Side-chain changes in a nanobody against biotin carboxyl carrier protein

The target is the bacterial biotin carboxyl carrier protein of acetyl-CoA carboxylase: MVGTFYSAPEPGADPYVKAGSRVAAGQVVCIIEAMKIMNEIEAEVAGLVREVCVENAQPVEFGQPLFRVDPHG

The starting nanobody, numbered sequentially along its chain, is the first template: QVQLQESGGGLVQPGGSLRLSCAASGSISSMARMGWYRQPPGKQREWVATIFRSGYLRYADSVKGRFAISRDNAKNTVYLQMNDLKPEDTAVYYCNAEDSRGNSWGQGTQVTVSS

Folding the sequences together gives this model.
């Protein structure tokens, strides 16, 4: 395990995105906390979020899929 | 689920200081994040500060340099040190704790900054 996934910018805040959200390329979609480094993760492509693959505050590994985005949705 | 109880609020003059405490009913060392929100009179609740499990800290721009969040895992308590208080800091302050099961909120403590 190499980090913690956060779906929202702060505890108790609304998530950045959910299934059904439209995202733009460069839009922040989550935070990964690893070893006191906070990484805001941006969408690489615009599209429709089909799935958020990880629950908030759960451990994640590098390379683990976080979102499924449909660029044609 | 964790129960949270805020304390330390009160009436203070501009330029003064208060330290808020948030006592948890269980261990806070396993919480992913803890934080403080505030609700000014007639306004929506707004984020103030966050402490991550790793010790990383974040602050709203309006409180940077004046407020400091900290925690004491042995006492299961998170603190908000508020210095150089201004009338616009008047609000009910709420503590929040996040773990894998969701968020817990305290009942709030009133802070009033008035001459």
């Amino acid at each position: 395990m190499v980090g913690t996934f956060y779906s929202a910018p702060e505890p108790g805040a609304d998530p950045y995105v959910k299934a059904g959200s439209r995202v733009a390329a460069g839009q922040v979609v989550c935070i990964i906390e690893a070893m006191k480094i906070m990484n805001e993760i941006e969408a690489e492509v615009a599209g429709l979020v089909r799935e958020v693959c990880v629950e908030n505050a759960q451990p994640v590994e590098f390379g683990q899929p976080l979102f499924r985005v449909d660029p044609h949705g | 689920q964790v129960q949270l109880q805020e304390s330390g609020g009160g009436l203070v003059q501009p330029g003064g200081s208060l330290r808020l405490s948030c006592a948890a009913s269980g261990s806070i060392s396993s919480m992913a994040r803890m934080g403080w929100y505030r609700q000014p009179p007639g306004k929506q609740r707004e984020w103030v500060a966050t402490i991550f499990r790793s010790g990383y800290l974040r602050y709203a721009d309006s409180v940077k340099g004046r407020f400091a969040i900290s925690r004491d895992n042995a006492k299961n308590t998170v603190y908000l040190q508020m210095n150089d208080l201004k009338p616009e800091d008047t609000a009910v302050y709420y503590c929040n704790a996040e773990d894998s099961r969701g968020n817990s909120w305290g009942q709030g403590t009133q802070v009033t900054v008035s001459s």

All structures and binding effects described here are computed estimates that await experimental confirmation.

In the R53S variant, predicted recognition of the target is intact. Binder Arg53, in CDR2, only grazes target Thr4 and Glu33, whereas serine hydrogen-bonds to Glu33. The new bond brings no clear advantage, and the template keeps arginine.

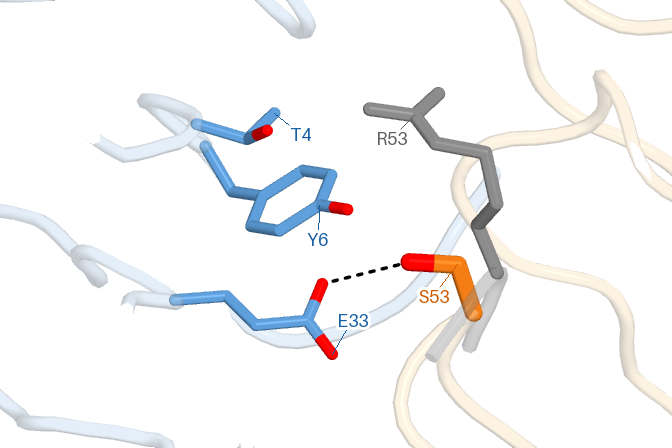
R53S beside target Thr4, Tyr6 and Glu33, with the old side chain gray, the new one orange and target residues blue. Only one of the repeated predictions is pictured each time, with dashes for its possible hydrogen bonds; the text follows the consensus of the predictions, so the two can differ.

With E98R introduced, predicted affinity falls sharply. Binder Glu98, in CDR3, rests against target Pro11 and hydrogen-bonds to target Asn56. The arginine variant cannot be placed reliably on the target, perhaps because a longer, positive side chain cannot reproduce that fit.

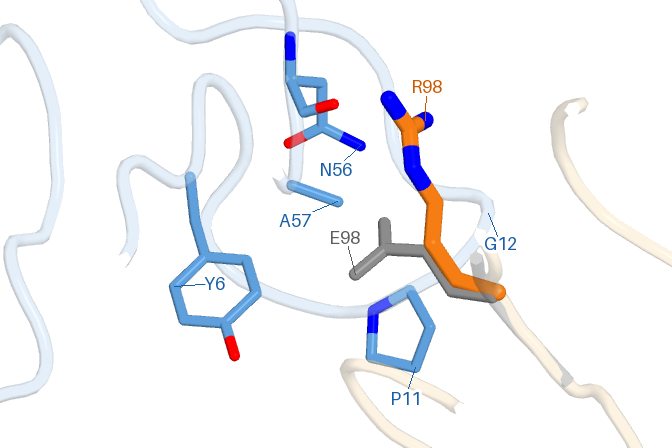
E98R, overlaid on the template's pose, near target Tyr6, Pro11 and Asn56.

The complex formed by the binder bearing F52Y and Y56M is predicted to be much looser than the template's. In CDR2, Phe52 lies against target Tyr6, Glu33 and Met38, and Tyr56 also touches Met38. No dependable binding arrangement emerges, and this variant alone cannot show which change is responsible.

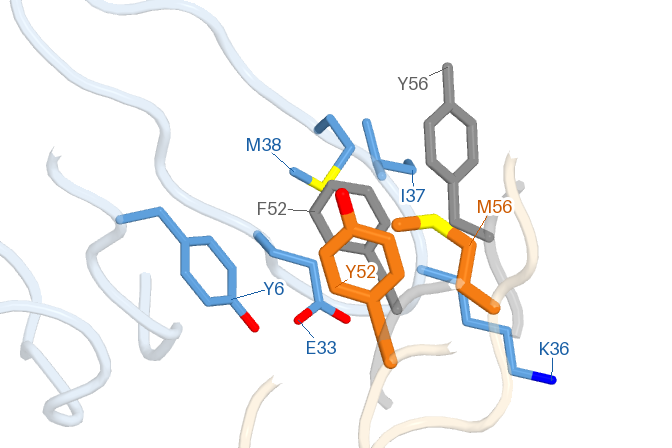
F52Y and Y56M near target Tyr6, Glu33 and Met38.

Carrying G35T, the nanobody is expected to be a far weaker binder than the template. Its CDR1 residue Gly35 makes only marginal contact with target Pro11, and the variant's position on the target is uncertain. A branched side chain may crowd the space that glycine leaves for the proline.

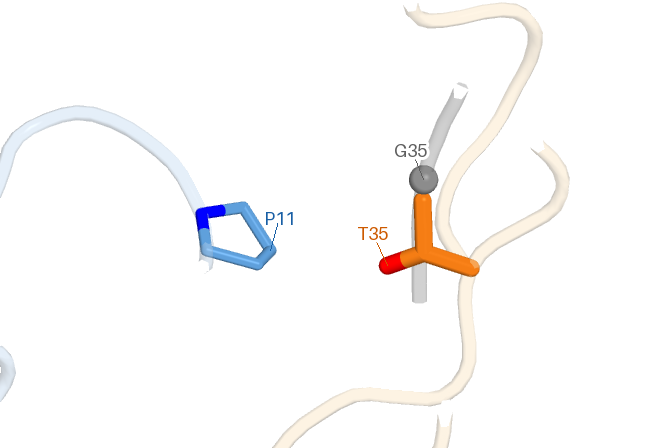
G35T beside target Pro11.

Within the binder, the F52Y change alone greatly decreases predicted affinity. The phenylalanine's contacts with target Tyr6, Glu33 and Met38 give way to a poorly defined complex. Tyrosine adds only a hydroxyl, suggesting that the site resists extra bulk or polarity at the ring's tip. This change could by itself account for the earlier result with Y56M.

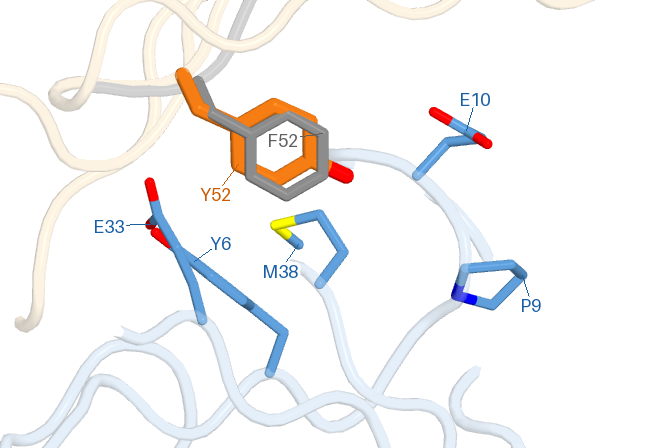
F52Y near target Tyr6, Glu33 and Met38.

In the R58G variant, modelled recognition is much poorer. Binder Arg58, in CDR2, forms a salt bridge with target Glu10 and a hydrogen bond to the backbone of target Pro9. Glycine can supply neither, which probably explains why no convincing complex is found.

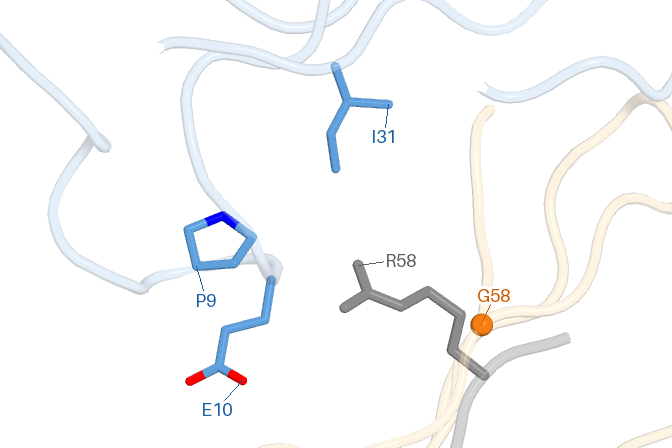
R58G near target Pro9 and Glu10.

With E98Y and N103D introduced together, computed affinity drops steeply. These CDR3 changes replace the glutamate that contacts target Pro11 and Asn56, and the asparagine that hydrogen-bonds to the backbone of target Gly12. Aspartate normally cannot donate such a bond, but the variant has no reliable placement and the two effects cannot be separated. The starting design remains the template.

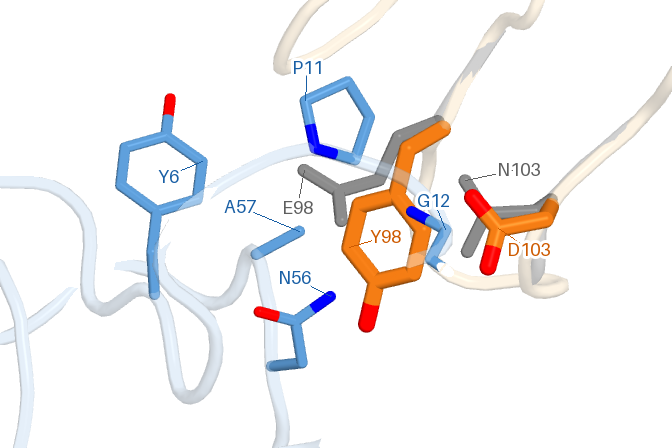
E98Y and N103D, overlaid on the template's pose, near target Pro11, Gly12 and Asn56.

The complex formed by the binder bearing N103V is predicted to be much tighter than the template's. Valine gives up the asparagine's hydrogen bond to target Gly12 and packs against that residue instead, while binder Asn96 gains a hydrogen bond to the backbone of target Pro11. Glycine leaves its backbone exposed, so a compact nonpolar neighbor may sit close and help seat the whole loop. This variant becomes the template.

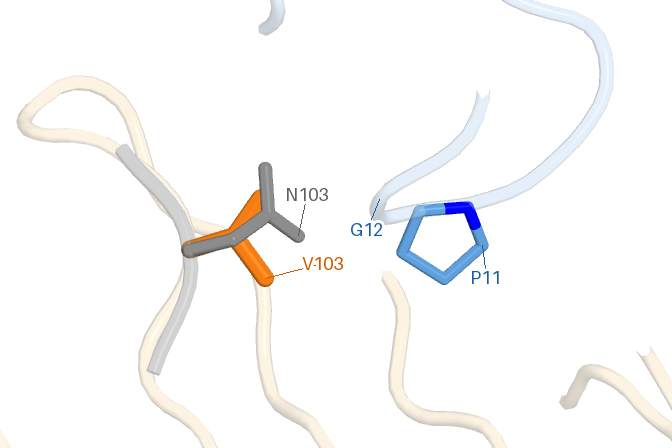
N103V beside target Pro11 and Gly12.

Carrying T50V, the nanobody is expected to bind more weakly than the template. Binder Thr50, in CDR2, hydrogen-bonds to target Glu10 and touches Pro11. Valine has a similar shape and contacts both, but lacks the hydroxyl. Binder Trp47 also loses its bond to Glu10, and Val103 its contact with target Gly12, although binder Arg53 gains a bond to target Thr4. Leaving the Glu10 carboxylate short of donors is the likely cost, and threonine stays.

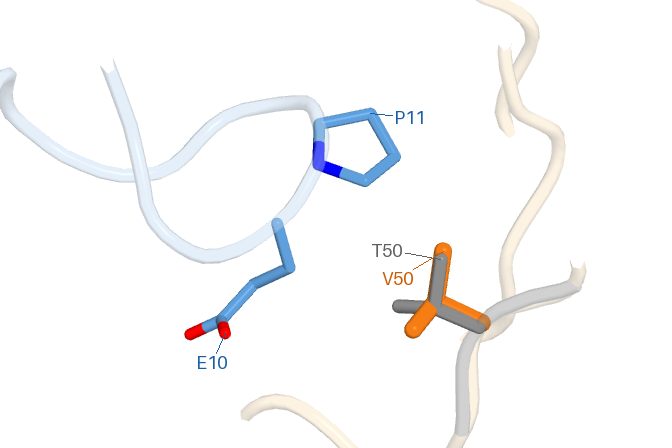
T50V beside target Glu10 and Pro11.

Within the binder, the S100R change leaves predicted affinity essentially unaltered. Ser100, in CDR3, only skirts target Asn56, Ala57 and Gln58, while arginine lies against Gln58. This added contact appears to be worth little, and it is not carried forward.

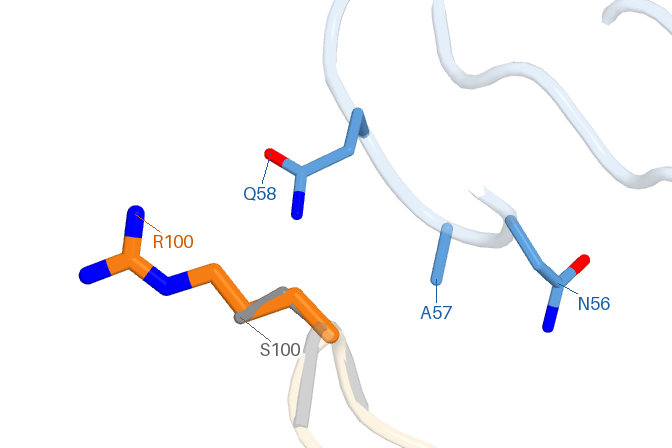
S100R near target Asn56, Ala57 and Gln58.

In the variant combining T50I and S100D, predicted recognition is far poorer. Isoleucine removes the hydroxyl that binds target Glu10 and adds bulk beside Pro11, while aspartate brings a negative charge near target Gln58. The complex is left ill defined. The T50V result makes position 50 a plausible cause, but neither change is tested alone.

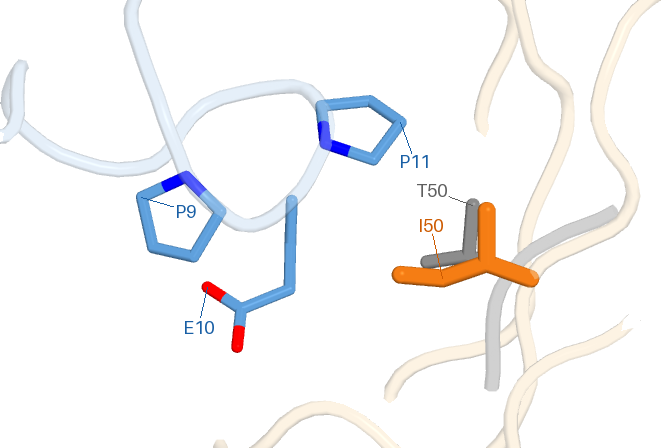
T50I near target Pro9, Glu10 and Pro11.

With E98Y introduced alone, modelled affinity falls markedly. As with arginine at this position, the glutamate's contacts with target Pro11 and Asn56 are replaced by no trustworthy arrangement. Both substitutes are larger and lack a carboxylate, so size, hydrogen bonding or both may matter. The N103V template stands.

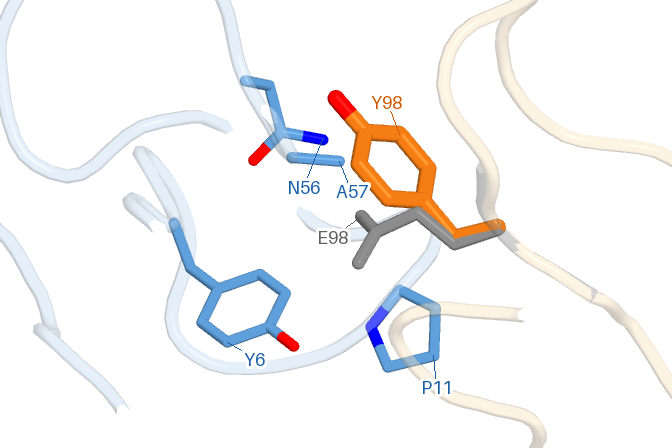
E98Y, overlaid on the template's pose, near target Tyr6, Pro11 and Asn56.

The complex formed by the binder bearing A32L is predicted to be tighter than the template's. In CDR1, Ala32 touches target Tyr6 and bonds to it through its own backbone. Leucine loses that bond but spans Tyr6 and target Ala57, plausibly covering more nonpolar surface. Binder Phe52 now reaches target Ile31, and the backbone of binder Ser100 bonds to target Gln58, while binder Tyr37 stops packing against target Pro11. A32L joins the template.

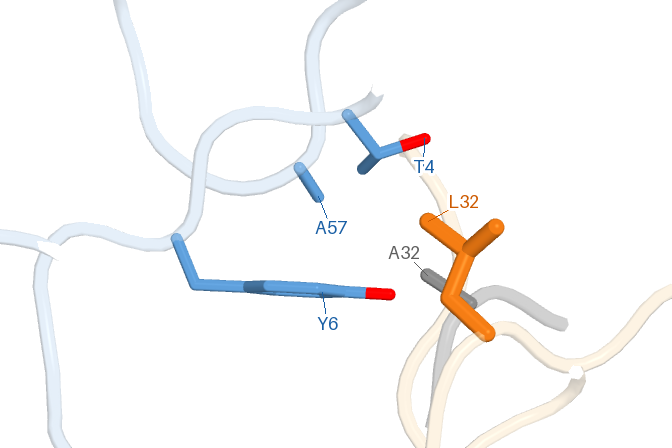
A32L near target Thr4, Tyr6 and Ala57.

Carrying S100R on this new template, the nanobody is expected to bind about as well as before. Arginine retains the serine's backbone hydrogen bond to target Gln58 and adds a bond to the backbone of target Ala57. The extra contact again yields no evident gain, so serine remains.

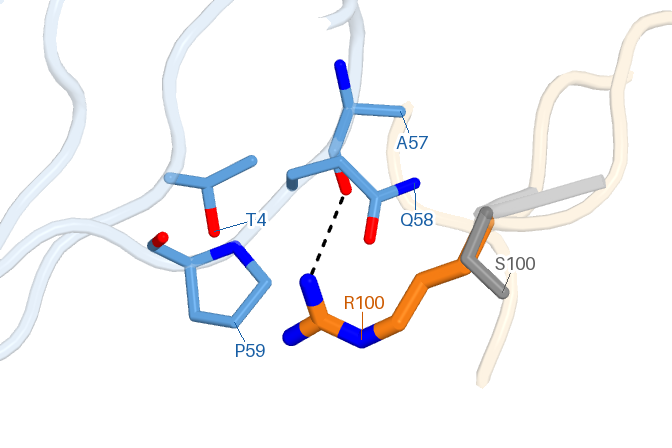
S100R near target Ala57 and Gln58.

Within the binder, the paired F52V and Y56M changes increase predicted affinity. Phe52 contacts target Tyr6, Ile31, Glu33 and Met38, whereas valine keeps only Met38, which the new methionine touches as Tyr56 did. Binder Trp105 gains contact with target Gly12, but hydrogen bonds are lost from binder Trp47 to target Glu10 and from binder Ser54 to target Glu33. These contacts do not readily explain the improvement. Slimmer side chains may relieve crowding, consistent with the F52Y result, though neither change can be credited alone. Both enter the template.

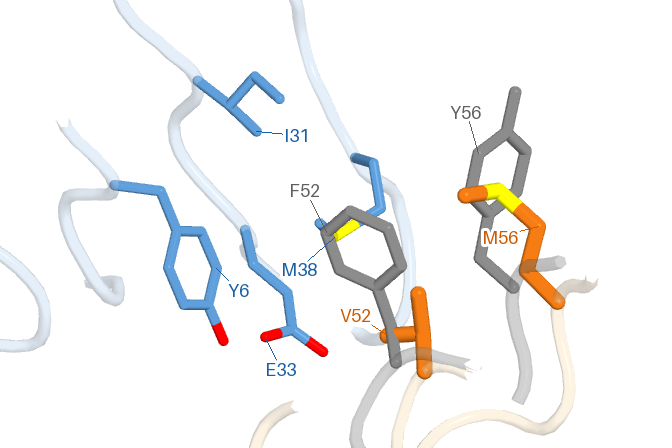
F52V and Y56M near target Tyr6, Ile31, Glu33 and Met38.

In the S100T variant, predicted recognition is preserved. Threonine makes the same backbone hydrogen bond to target Gln58 as serine, an interaction that needs no particular side chain. The template is unchanged.

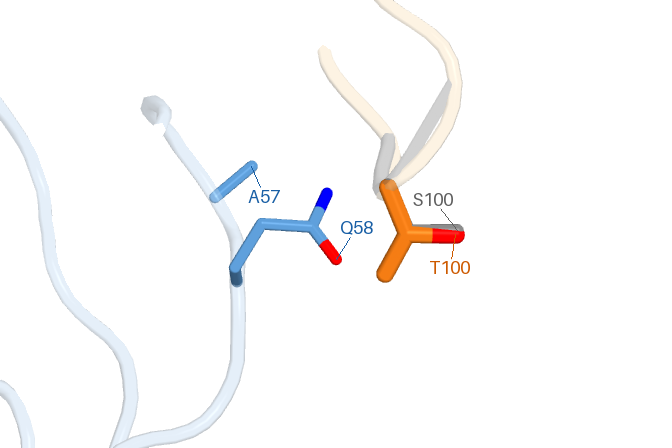
S100T near target Ala57 and Gln58.

With V103N introduced, computed affinity falls sharply. Restoring the original asparagine removes the valine that lies against target Gly12, and the binder no longer has a well-defined position. This mirrors the earlier gain and supports a preference for nonpolar contact here. Valine is retained.

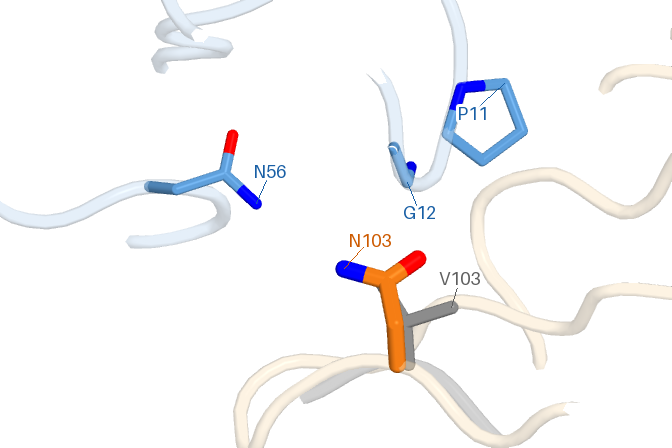
V103N near target Pro11, Gly12 and Asn56.

The best design carries A32L, F52V, Y56M and N103V, and is predicted to bind far better than the start, with a confidently modelled interface: QVQLQESGGGLVQPGGSLRLSCAASGSISSMLRMGWYRQPPGKQREWVATIVRSGMLRYADSVKGRFAISRDNAKNTVYLQMNDLKPEDTAVYYCNAEDSRGVSWGQGTQVTVSS

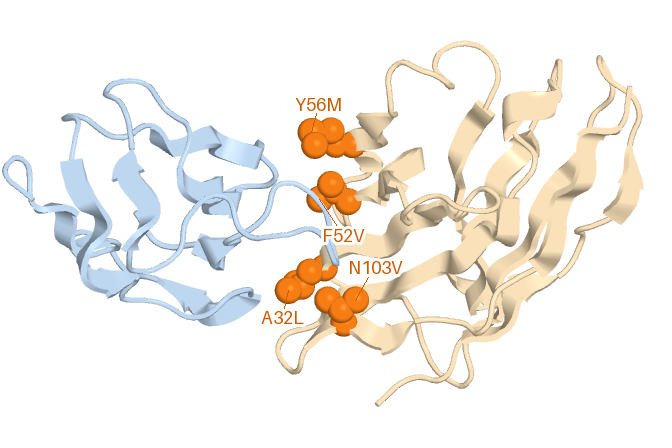
The final complex, with the target pale blue, the binder pale orange and side chains that differ from the start as orange spheres.

The predictions favor a binder that surrounds the target loop from Ala8 to Ala13. Target Glu10 calls for a hydroxyl at binder position 50 and a positive side chain at 58, as threonine and arginine provide. Binder Arg33, Tyr37 and Asn96 hydrogen-bond to the loop's backbone, although none was varied. Beside target Pro11, the models prefer glycine at binder position 35 and glutamate at 98, where it also bonds to target Asn56.

Nonpolar side chains are favored at three further sites: valine at binder position 103 against target Gly12, leucine at 32 against target Tyr6 and Ala57, and valine at 52 paired with methionine at 56 against target Met38. Binder position 53 tolerates arginine or serine, and 100 tolerates serine, threonine or arginine, with little predicted reward for added contacts. The changes to avoid are tyrosine at 52, threonine at 35, arginine or tyrosine at 98, asparagine at 103, and removal of the polar groups at 50 and 58 that serve target Glu10.